The starting design was a nanobody modelled against a YlxR family protein from Candidatus Stercoripulliclostridium. Every structure and effect described here comes from a computed prediction of the interface, not from measurement.

Target: MYTPERMCAVCRKRLPKEKLLRIAVNSDGVRVDFSGKLQGRGAYLCKDSACIDKCIKKRMLERILKTEVPSQIYETLQSVRNGQEKAE

Starting nanobody, numbered sequentially: QVQLQESGGGLVAAGGSLRLSCAASGNIDNILSIGWYRQAPGKERELVASIIGGFKIRYADSVKGRFTISRDNAKNTVYLAMASLKPEDTAVYYCAARVLPAFLTPRSTGGPTDYWGQGTQVTVSS

This is the structural model for those sequences.
Amino acid sequence: MYTPERMCAVCRKRLPKEKLLRIAVNSDGVRVDFSGKLQGRGAYLCKDSACIDKCIKKRMLERILKTEVPSQIYETLQSVRNGQEKAE
Amino acid sequence: QVQLQESGGGLVAAGGSLRLSCAASGNIDNILSIGWYRQAPGKERELVASIIGGFKIRYADSVKGRFTISRDNAKNTVYLAMASLKPEDTAVYYCAARVLPAFLTPRSTGGPTDYWGQGTQVTVSS
Repeated sequence: MYTPERMCAVCRKRLPKEKLLRIAVNSDGVRVDFSGKLQGRGAYLCKDSACIDKCIKKRMLERILKTEVPSQIYETLQSVRNGQEKAE
Repeated sequence: QVQLQESGGGLVAAGGSLRLSCAASGNIDNILSIGWYRQAPGKERELVASIIGGFKIRYADSVKGRFTISRDNAKNTVYLAMASLKPEDTAVYYCAARVLPAFLTPRSTGGPTDYWGQGTQVTVSS
């Protein structure tokens, strides 16, 4: 059975989609897509904290997505990296 | 909007087990995190367990090894399996979700929104 793979935009490793976080982009803007069902083109990051950290620290999403990226998107990535307990 | 419905609470003897359920409906594709909080009489509401991003699980130290959070994606339901229950676990248990705003542009100002269920009572008798 074929398992879809995508490339992490940070480390360029190819992984099954379920091991990756999706960032969706469409005419309405940008969003982290936890369901994998949101409309738009997608960019993918490893769920590994190293790739998430690098993406945040180097502000890589603008180059990856070729669009302006609201800071709230990076704040969402930080929440996933740190977990929910710090957000309170 | 997200609606959360808890069930499964009740009275149980110390050492016993219960499983709580939280059915989520509405715009559930936008959930950043979902999990369980509890509030005992005279105390502040505290985290019990949560699932972040659909994959990262966190537990309060007081419940590690006794409680297990899990998710059934087909039913959009989150469970809290509670074992080895103690009288100090007596509380109202709330399902809560943190929901991301819609697609964002640089001009967007909204942040995440929290939704809570109505709570389900768990009473552990000594």

CDR3 supplied much of the interface. Its F103 sat among target A24, N26, D28, G29, V30, R31 and L38, while its L104 formed a backbone hydrogen bond with target V30. CDR1 lay against target R31, F34 and S35, and CDR2 met target K47 and the stretch from V80 to Q84.

## Candidate 1: I52H, D114N

Binder I52, in CDR2, rested against target V80, G83 and Q84, whereas D114 in CDR3 had no steady partner. The modelled interface deteriorated sharply, leaving no reliable pose. Polar histidine may have suited the valine surface poorly, though neither edit was tested alone.

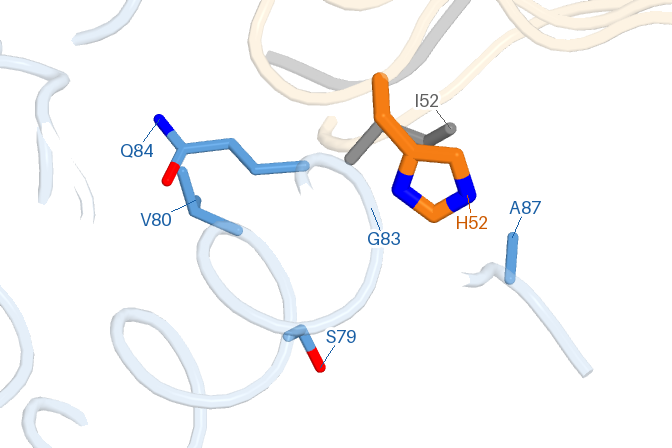
I52H near target V80, G83 and Q84, with the old side chain gray, the new one orange and target residues blue. Each close-up shows one of several predicted models, with close polar atoms joined by dashes; the text counts only contacts that most of the models share.

## Candidate 2: L32Y, F55R

In CDR1, L32 touched target F34; in CDR2, F55 lay on target K47 and V80. Replacing both made the modelled interface much worse, and the nanobody could not be placed confidently. Tyrosine may have been too bulky, or arginine repelled by target K47.

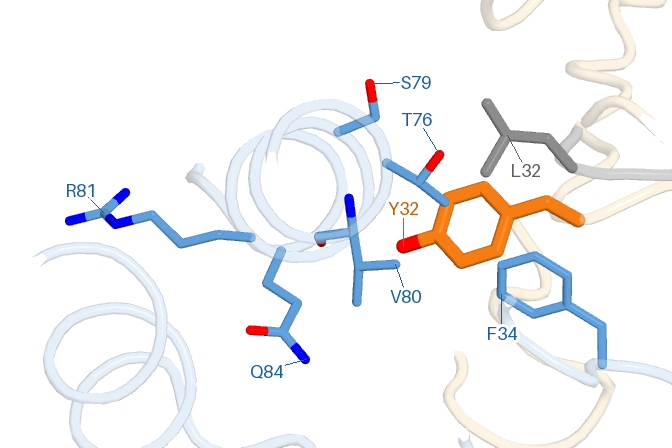
L32Y beside target F34, T76, S79 and V80.

## Candidate 3: G53Y, S108Y, G110S

CDR2's G53 grazed target F34. In CDR3, S108 made a backbone hydrogen bond to target Q72, which binder G110 brushed. A large deterioration followed in the modelled interface. No dependable pose emerged, so crowding by the tyrosines is only a plausible cause.

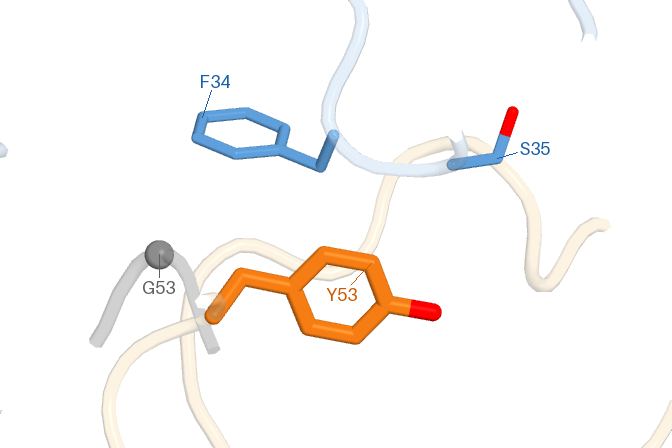
G53Y beside target F34 and S35.

## Candidate 4: P101W, G110N

These CDR3 positions made only light contact, P101 with target R31 and G110 with target Q72. The modelled interface deteriorated severely and its geometry became uncertain. There may have been too little room for tryptophan beside the target arginine.

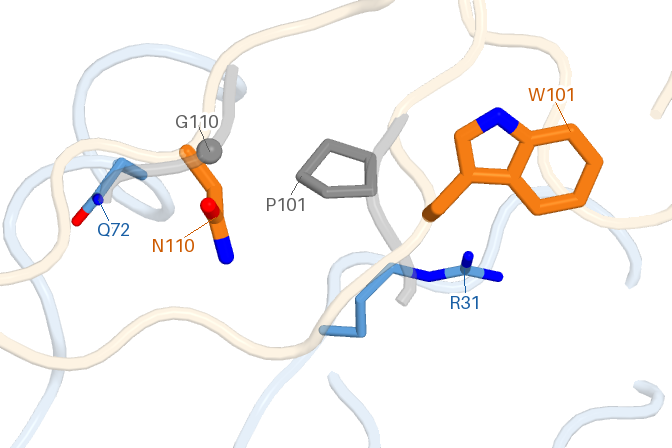
P101W and G110N laid onto the earlier pose, with target R31 and Q72.

## Candidate 5: L104Q, G110L

Besides its backbone bond to target V30, binder L104 leaned on target P70 and Q72; binder G110 skimmed the latter. With these edits the modelled interface deteriorated. Glutamine kept the leucine's contacts and binder P106 gained target P70, so the contacts do not explain the loss.

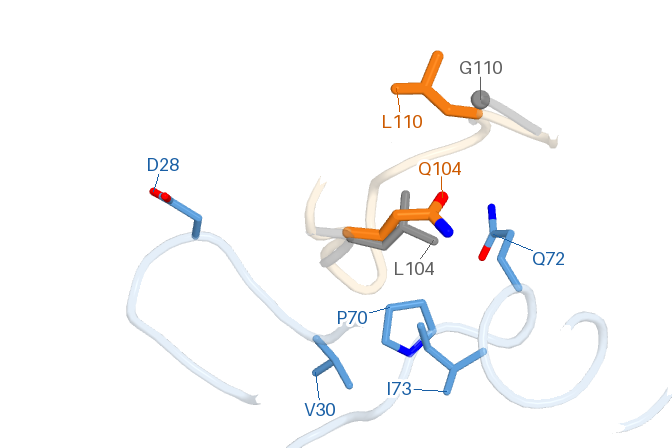
L104Q and G110L with target V30, P70 and Q72.

## Candidate 6: G53A, G110P

Two binder glycines were replaced, G53 at the edge of target F34 and G110 at the edge of target Q72. The modelled interface worsened, with no trustworthy placement. Both edits restrict the backbone, which may have disfavored the loop shapes needed.

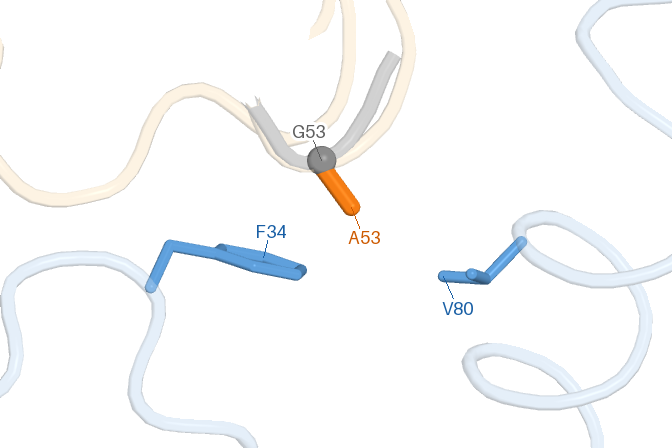
G53A near target F34 and V80.

## Candidate 7: S33D, R98H

CDR1's S33 had no consistent contact, and CDR3's R98 just reached target A87 and E88. The result was a poorer modelled interface and an unresolved pose. Adding an acid and removing a positive charge may have been unfavorable near the target's acidic tail.

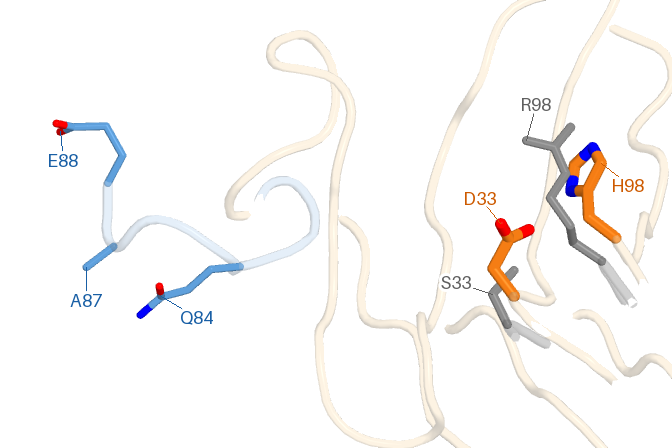
R98H and S33D with target Q84, A87 and E88.

## Candidate 8: N30D, P101G, G110E

N30 in CDR1 hydrogen-bonded to target R31, while binder P101 and G110 lightly touched target R31 and Q72, respectively. The modelled interface improved greatly, and this candidate replaced the starting design as the current lead.

Target R31 now formed a salt bridge with binder D30 and a hydrogen bond with the backbone of binder G101. Binder E110 remained peripheral. Elsewhere, binder D29 paired with target K37, binder L32 reached target S79, and binder K56 bonded to target S49. Better charge matching with the target's basic residues probably helped, although no edit was isolated.

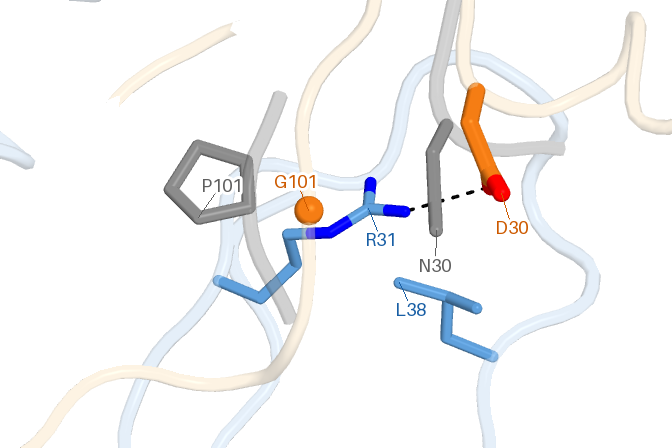
N30D and P101G with target R31 and L38.

## Candidate 9: S33N, F103Q

Binder S33 still lacked a steady partner, while binder F103 filled the pocket between target A24, V30, R31 and L38. The modelled interface deteriorated steeply from the current lead. No convincing pose remained, perhaps because a polar amide could not replace the ring's hydrophobic packing.

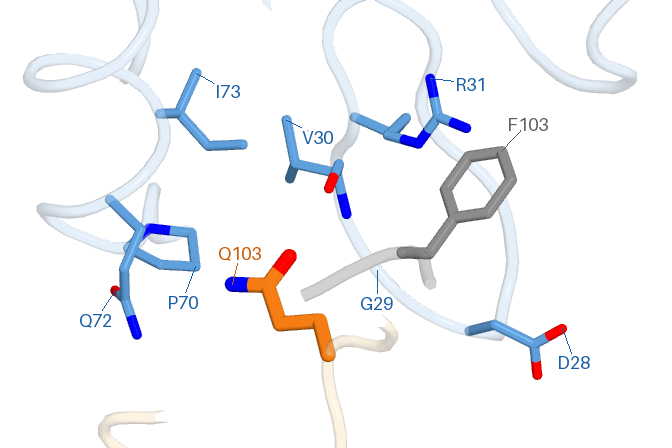
F103Q laid onto the earlier pose, near target D28, G29, V30 and R31.

## Candidate 10: D29E, A102Y, F103N

CDR1's D29 touched target S35 and formed a salt bridge with target K37. In CDR3, A102 grazed target R31 and F103 occupied its pocket. Together the edits left a far poorer modelled interface, without a clear pose. A polar residue in the pocket was again a likely cause, though the tyrosine or longer acid could have contributed.

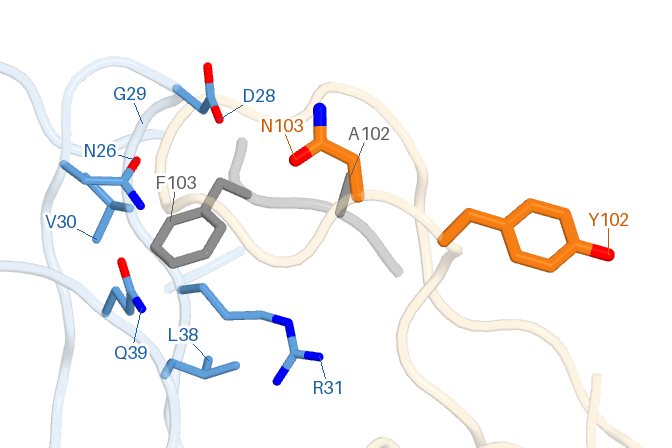
F103N and A102Y laid onto the earlier pose, near target N26, V30, R31 and L38.

## Candidate 11: P106M, D114K

Within CDR3, P106 rested on target E68 and D114 had no stable contact. The modelled interface improved, and both edits joined the current lead.

Methionine extended across target E68, V69 and P70, and lysine hydrogen-bonded to the backbone of target K86. Binder S33 and framework Y37 gained hydrogen bonds to target E85, while binder L32 lost target S79. Broader packing, a charge reversal suited to the acidic tail, or both could account for the gain.

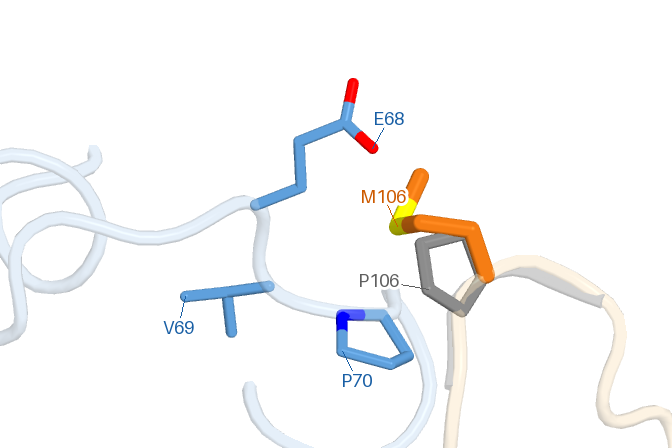
P106M against target E68, V69 and P70.

## Candidate 12: D29Y, G101R

Binder D29 paired with target K37, and the backbone of binder G101 bonded to target R31. Changing them caused the modelled interface to deteriorate heavily. Both bonds vanished, the new residues only grazed the target, and binder Y37 lost its bond to target E85. Removing an acid and adding a base probably worked against this positively charged patch.

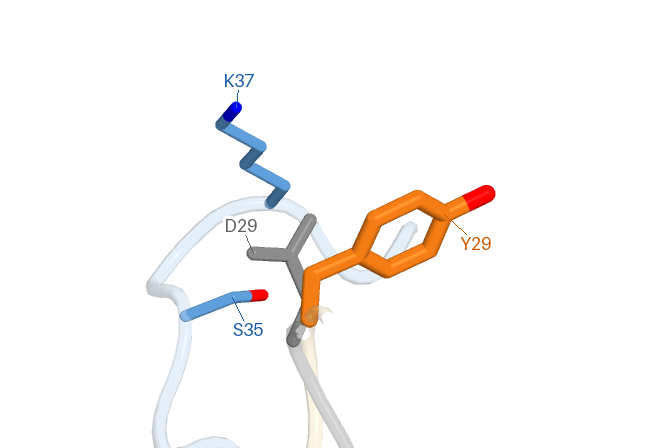
D29Y beside target S35 and K37.

## Candidate 13: I31F, K56R

I31 in CDR1 brushed target F34, and K56 in CDR2 hydrogen-bonded to target S49. This pair improved the modelled interface and was carried into the current lead.

Binder F31 stayed marginal, but arginine kept the bond to target S49 and added the backbones of target K47 and V80, plausibly because its guanidinium donates hydrogen bonds in several directions. Binder D29 and D30 also gained bonds to the backbones of target S35 and F34, respectively, although D30 came close to the like charge of target D33. An indirect contribution from binder F31 therefore remained possible.

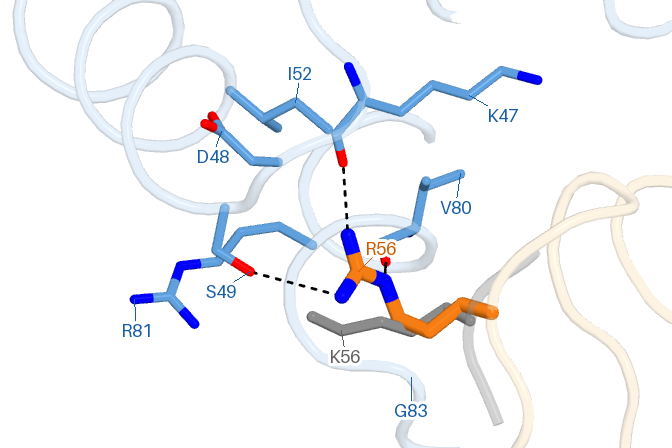
K56R among target K47, S49, V80 and R81.

## Candidate 14: R56T, G101P, M106R

Binder R56 linked target K47, S49 and V80, binder G101 bonded to target R31, and binder M106 covered target E68 through P70. The modelled interface deteriorated. Of the arginine's bonds, threonine kept only that to target V80. Binder R106 gained a salt bridge with target E68 but gave up V69 and P70. Since proline preserved the backbone bond, the losses at binder positions 56 and 106 seem the likelier causes.

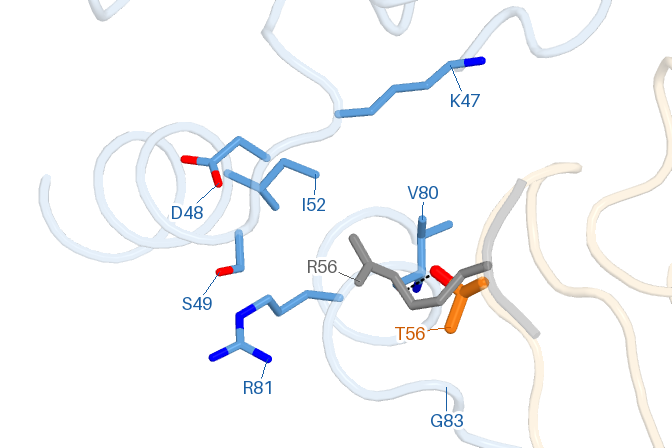
R56T among target K47, S49 and V80.

## Candidate 15: L32I, R56S, F103L

In the current lead, L32 touched target F34 and S79, R56 held its hydrogen-bond network, and F103 filled the pocket. These edits brought a large deterioration of the modelled interface, and no pose could be trusted. Serine was probably too short to maintain the network, and altered packing at the other positions may have compounded that.

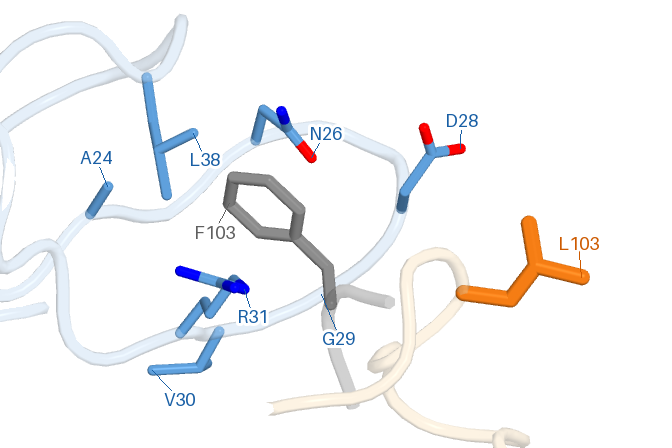
F103L laid onto the earlier pose, among target A24, N26, V30, R31 and L38.

## Candidate 16: I52L, F103L

Binder I52 lay against target V80 and G83, and binder F103 reached across the pocket to target A24, N26 and L38. With leucine at both, the modelled interface worsened. Binder L52 kept the same partners, but L103 touched only target D28 through R31, and binder R56 lost target K47 and S49 while gaining a bond to R81. Incomplete filling of the pocket is a reasonable explanation.

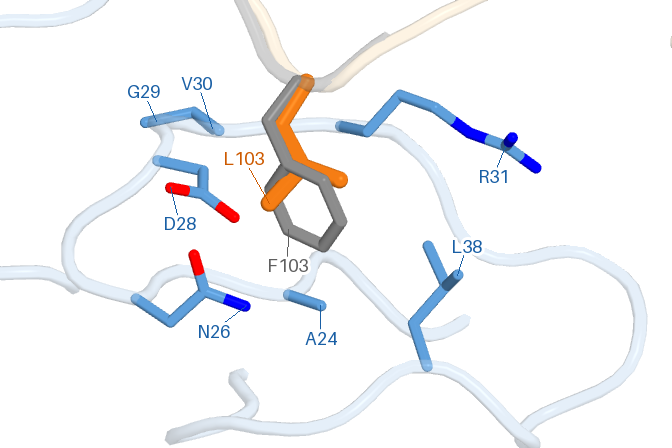
F103L among target A24, N26, D28, V30, R31 and L38.

## Candidate 17: R98G, L104T

By now binder R98 formed a salt bridge with target E85, while binder L104 still met target V30, P70 and Q72. The modelled interface came out poorer. Threonine retained the leucine's contacts, whereas glycine lost the salt bridge. That loss, perhaps with added loop flexibility, was the more apparent cause.

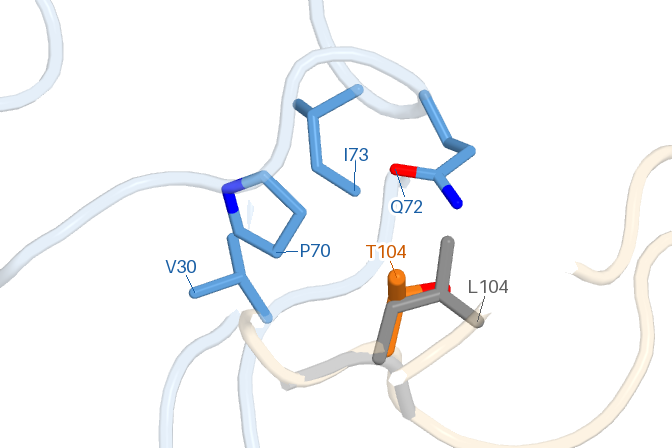
L104T with target V30, P70 and Q72.

## Candidate 18: R58Q, F103M

CDR2's R58 only skimmed target G83, and binder F103 sat in its pocket. The modelled interface was essentially unchanged, so the current lead stayed. Glutamine bonded to the backbone of target Q84. Methionine lost target N26 and L38 but kept A24 and added V25. Its flexible hydrophobic chain may have substituted adequately for the ring, or the glutamine may have offset a loss.

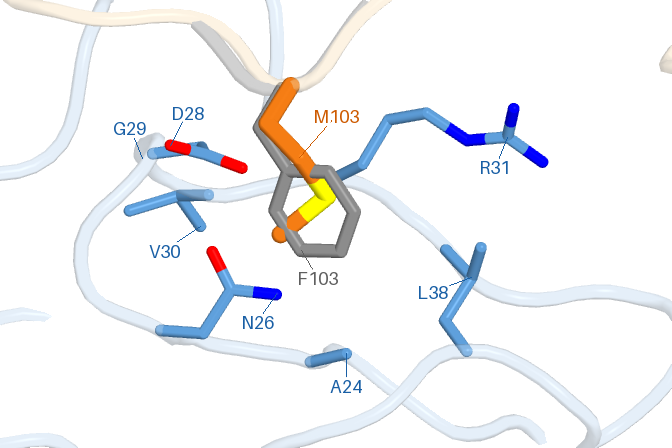
F103M among target A24, D28, V30 and R31.

## The final design and what the target favors

Candidate 13 was the best overall, with a confidently modelled interface far better than the starting one. It carried N30D, I31F, K56R, P101G, P106M, G110E and D114K.

Final nanobody: QVQLQESGGGLVAAGGSLRLSCAASGNIDDFLSIGWYRQAPGKERELVASIIGGFRIRYADSVKGRFTISRDNAKNTVYLAMASLKPEDTAVYYCAARVLGAFLTMRSTEGPTKYWGQGTQVTVSS

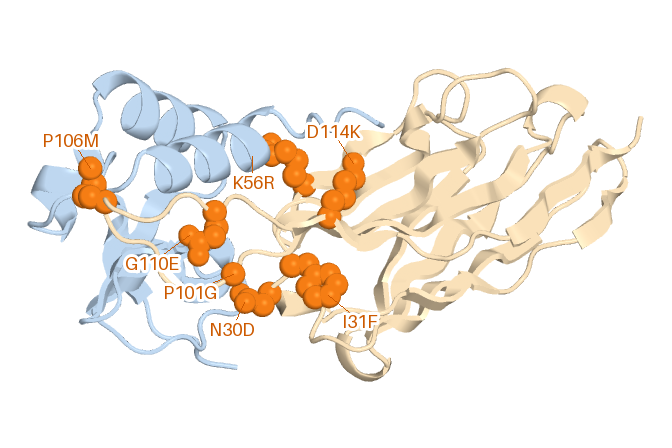
The whole final complex, with the target pale blue, the binder pale orange and side chains that differ from the start as orange spheres.

The predictions favor a large hydrophobic residue at binder position 103, in the pocket around target A24, V30 and R31: phenylalanine, or possibly methionine. Nearby, they favor leucine at 104, with its backbone paired to target V30, and methionine at 106 along target E68 through P70. Binder L32, I52, F55 and L100 supply nonpolar packing around target F34 and V80.

Around that packing, the predictions favor matching the local charge. Aspartates at binder 29 and 30 face target K37 and R31, with a small residue at binder 101. Binder R98 and K114 pair with target E85, supported by hydrogen bonds from binder S33 and Y37. A long donor at binder 56, preferably arginine, reaches target K47, S49 and V80.

They disfavor polar amides or leucine at binder 103, bulk at 101, short side chains at 56, and loss of the salt bridges. Because every candidate combined edits, each of these single-position preferences remains an inference.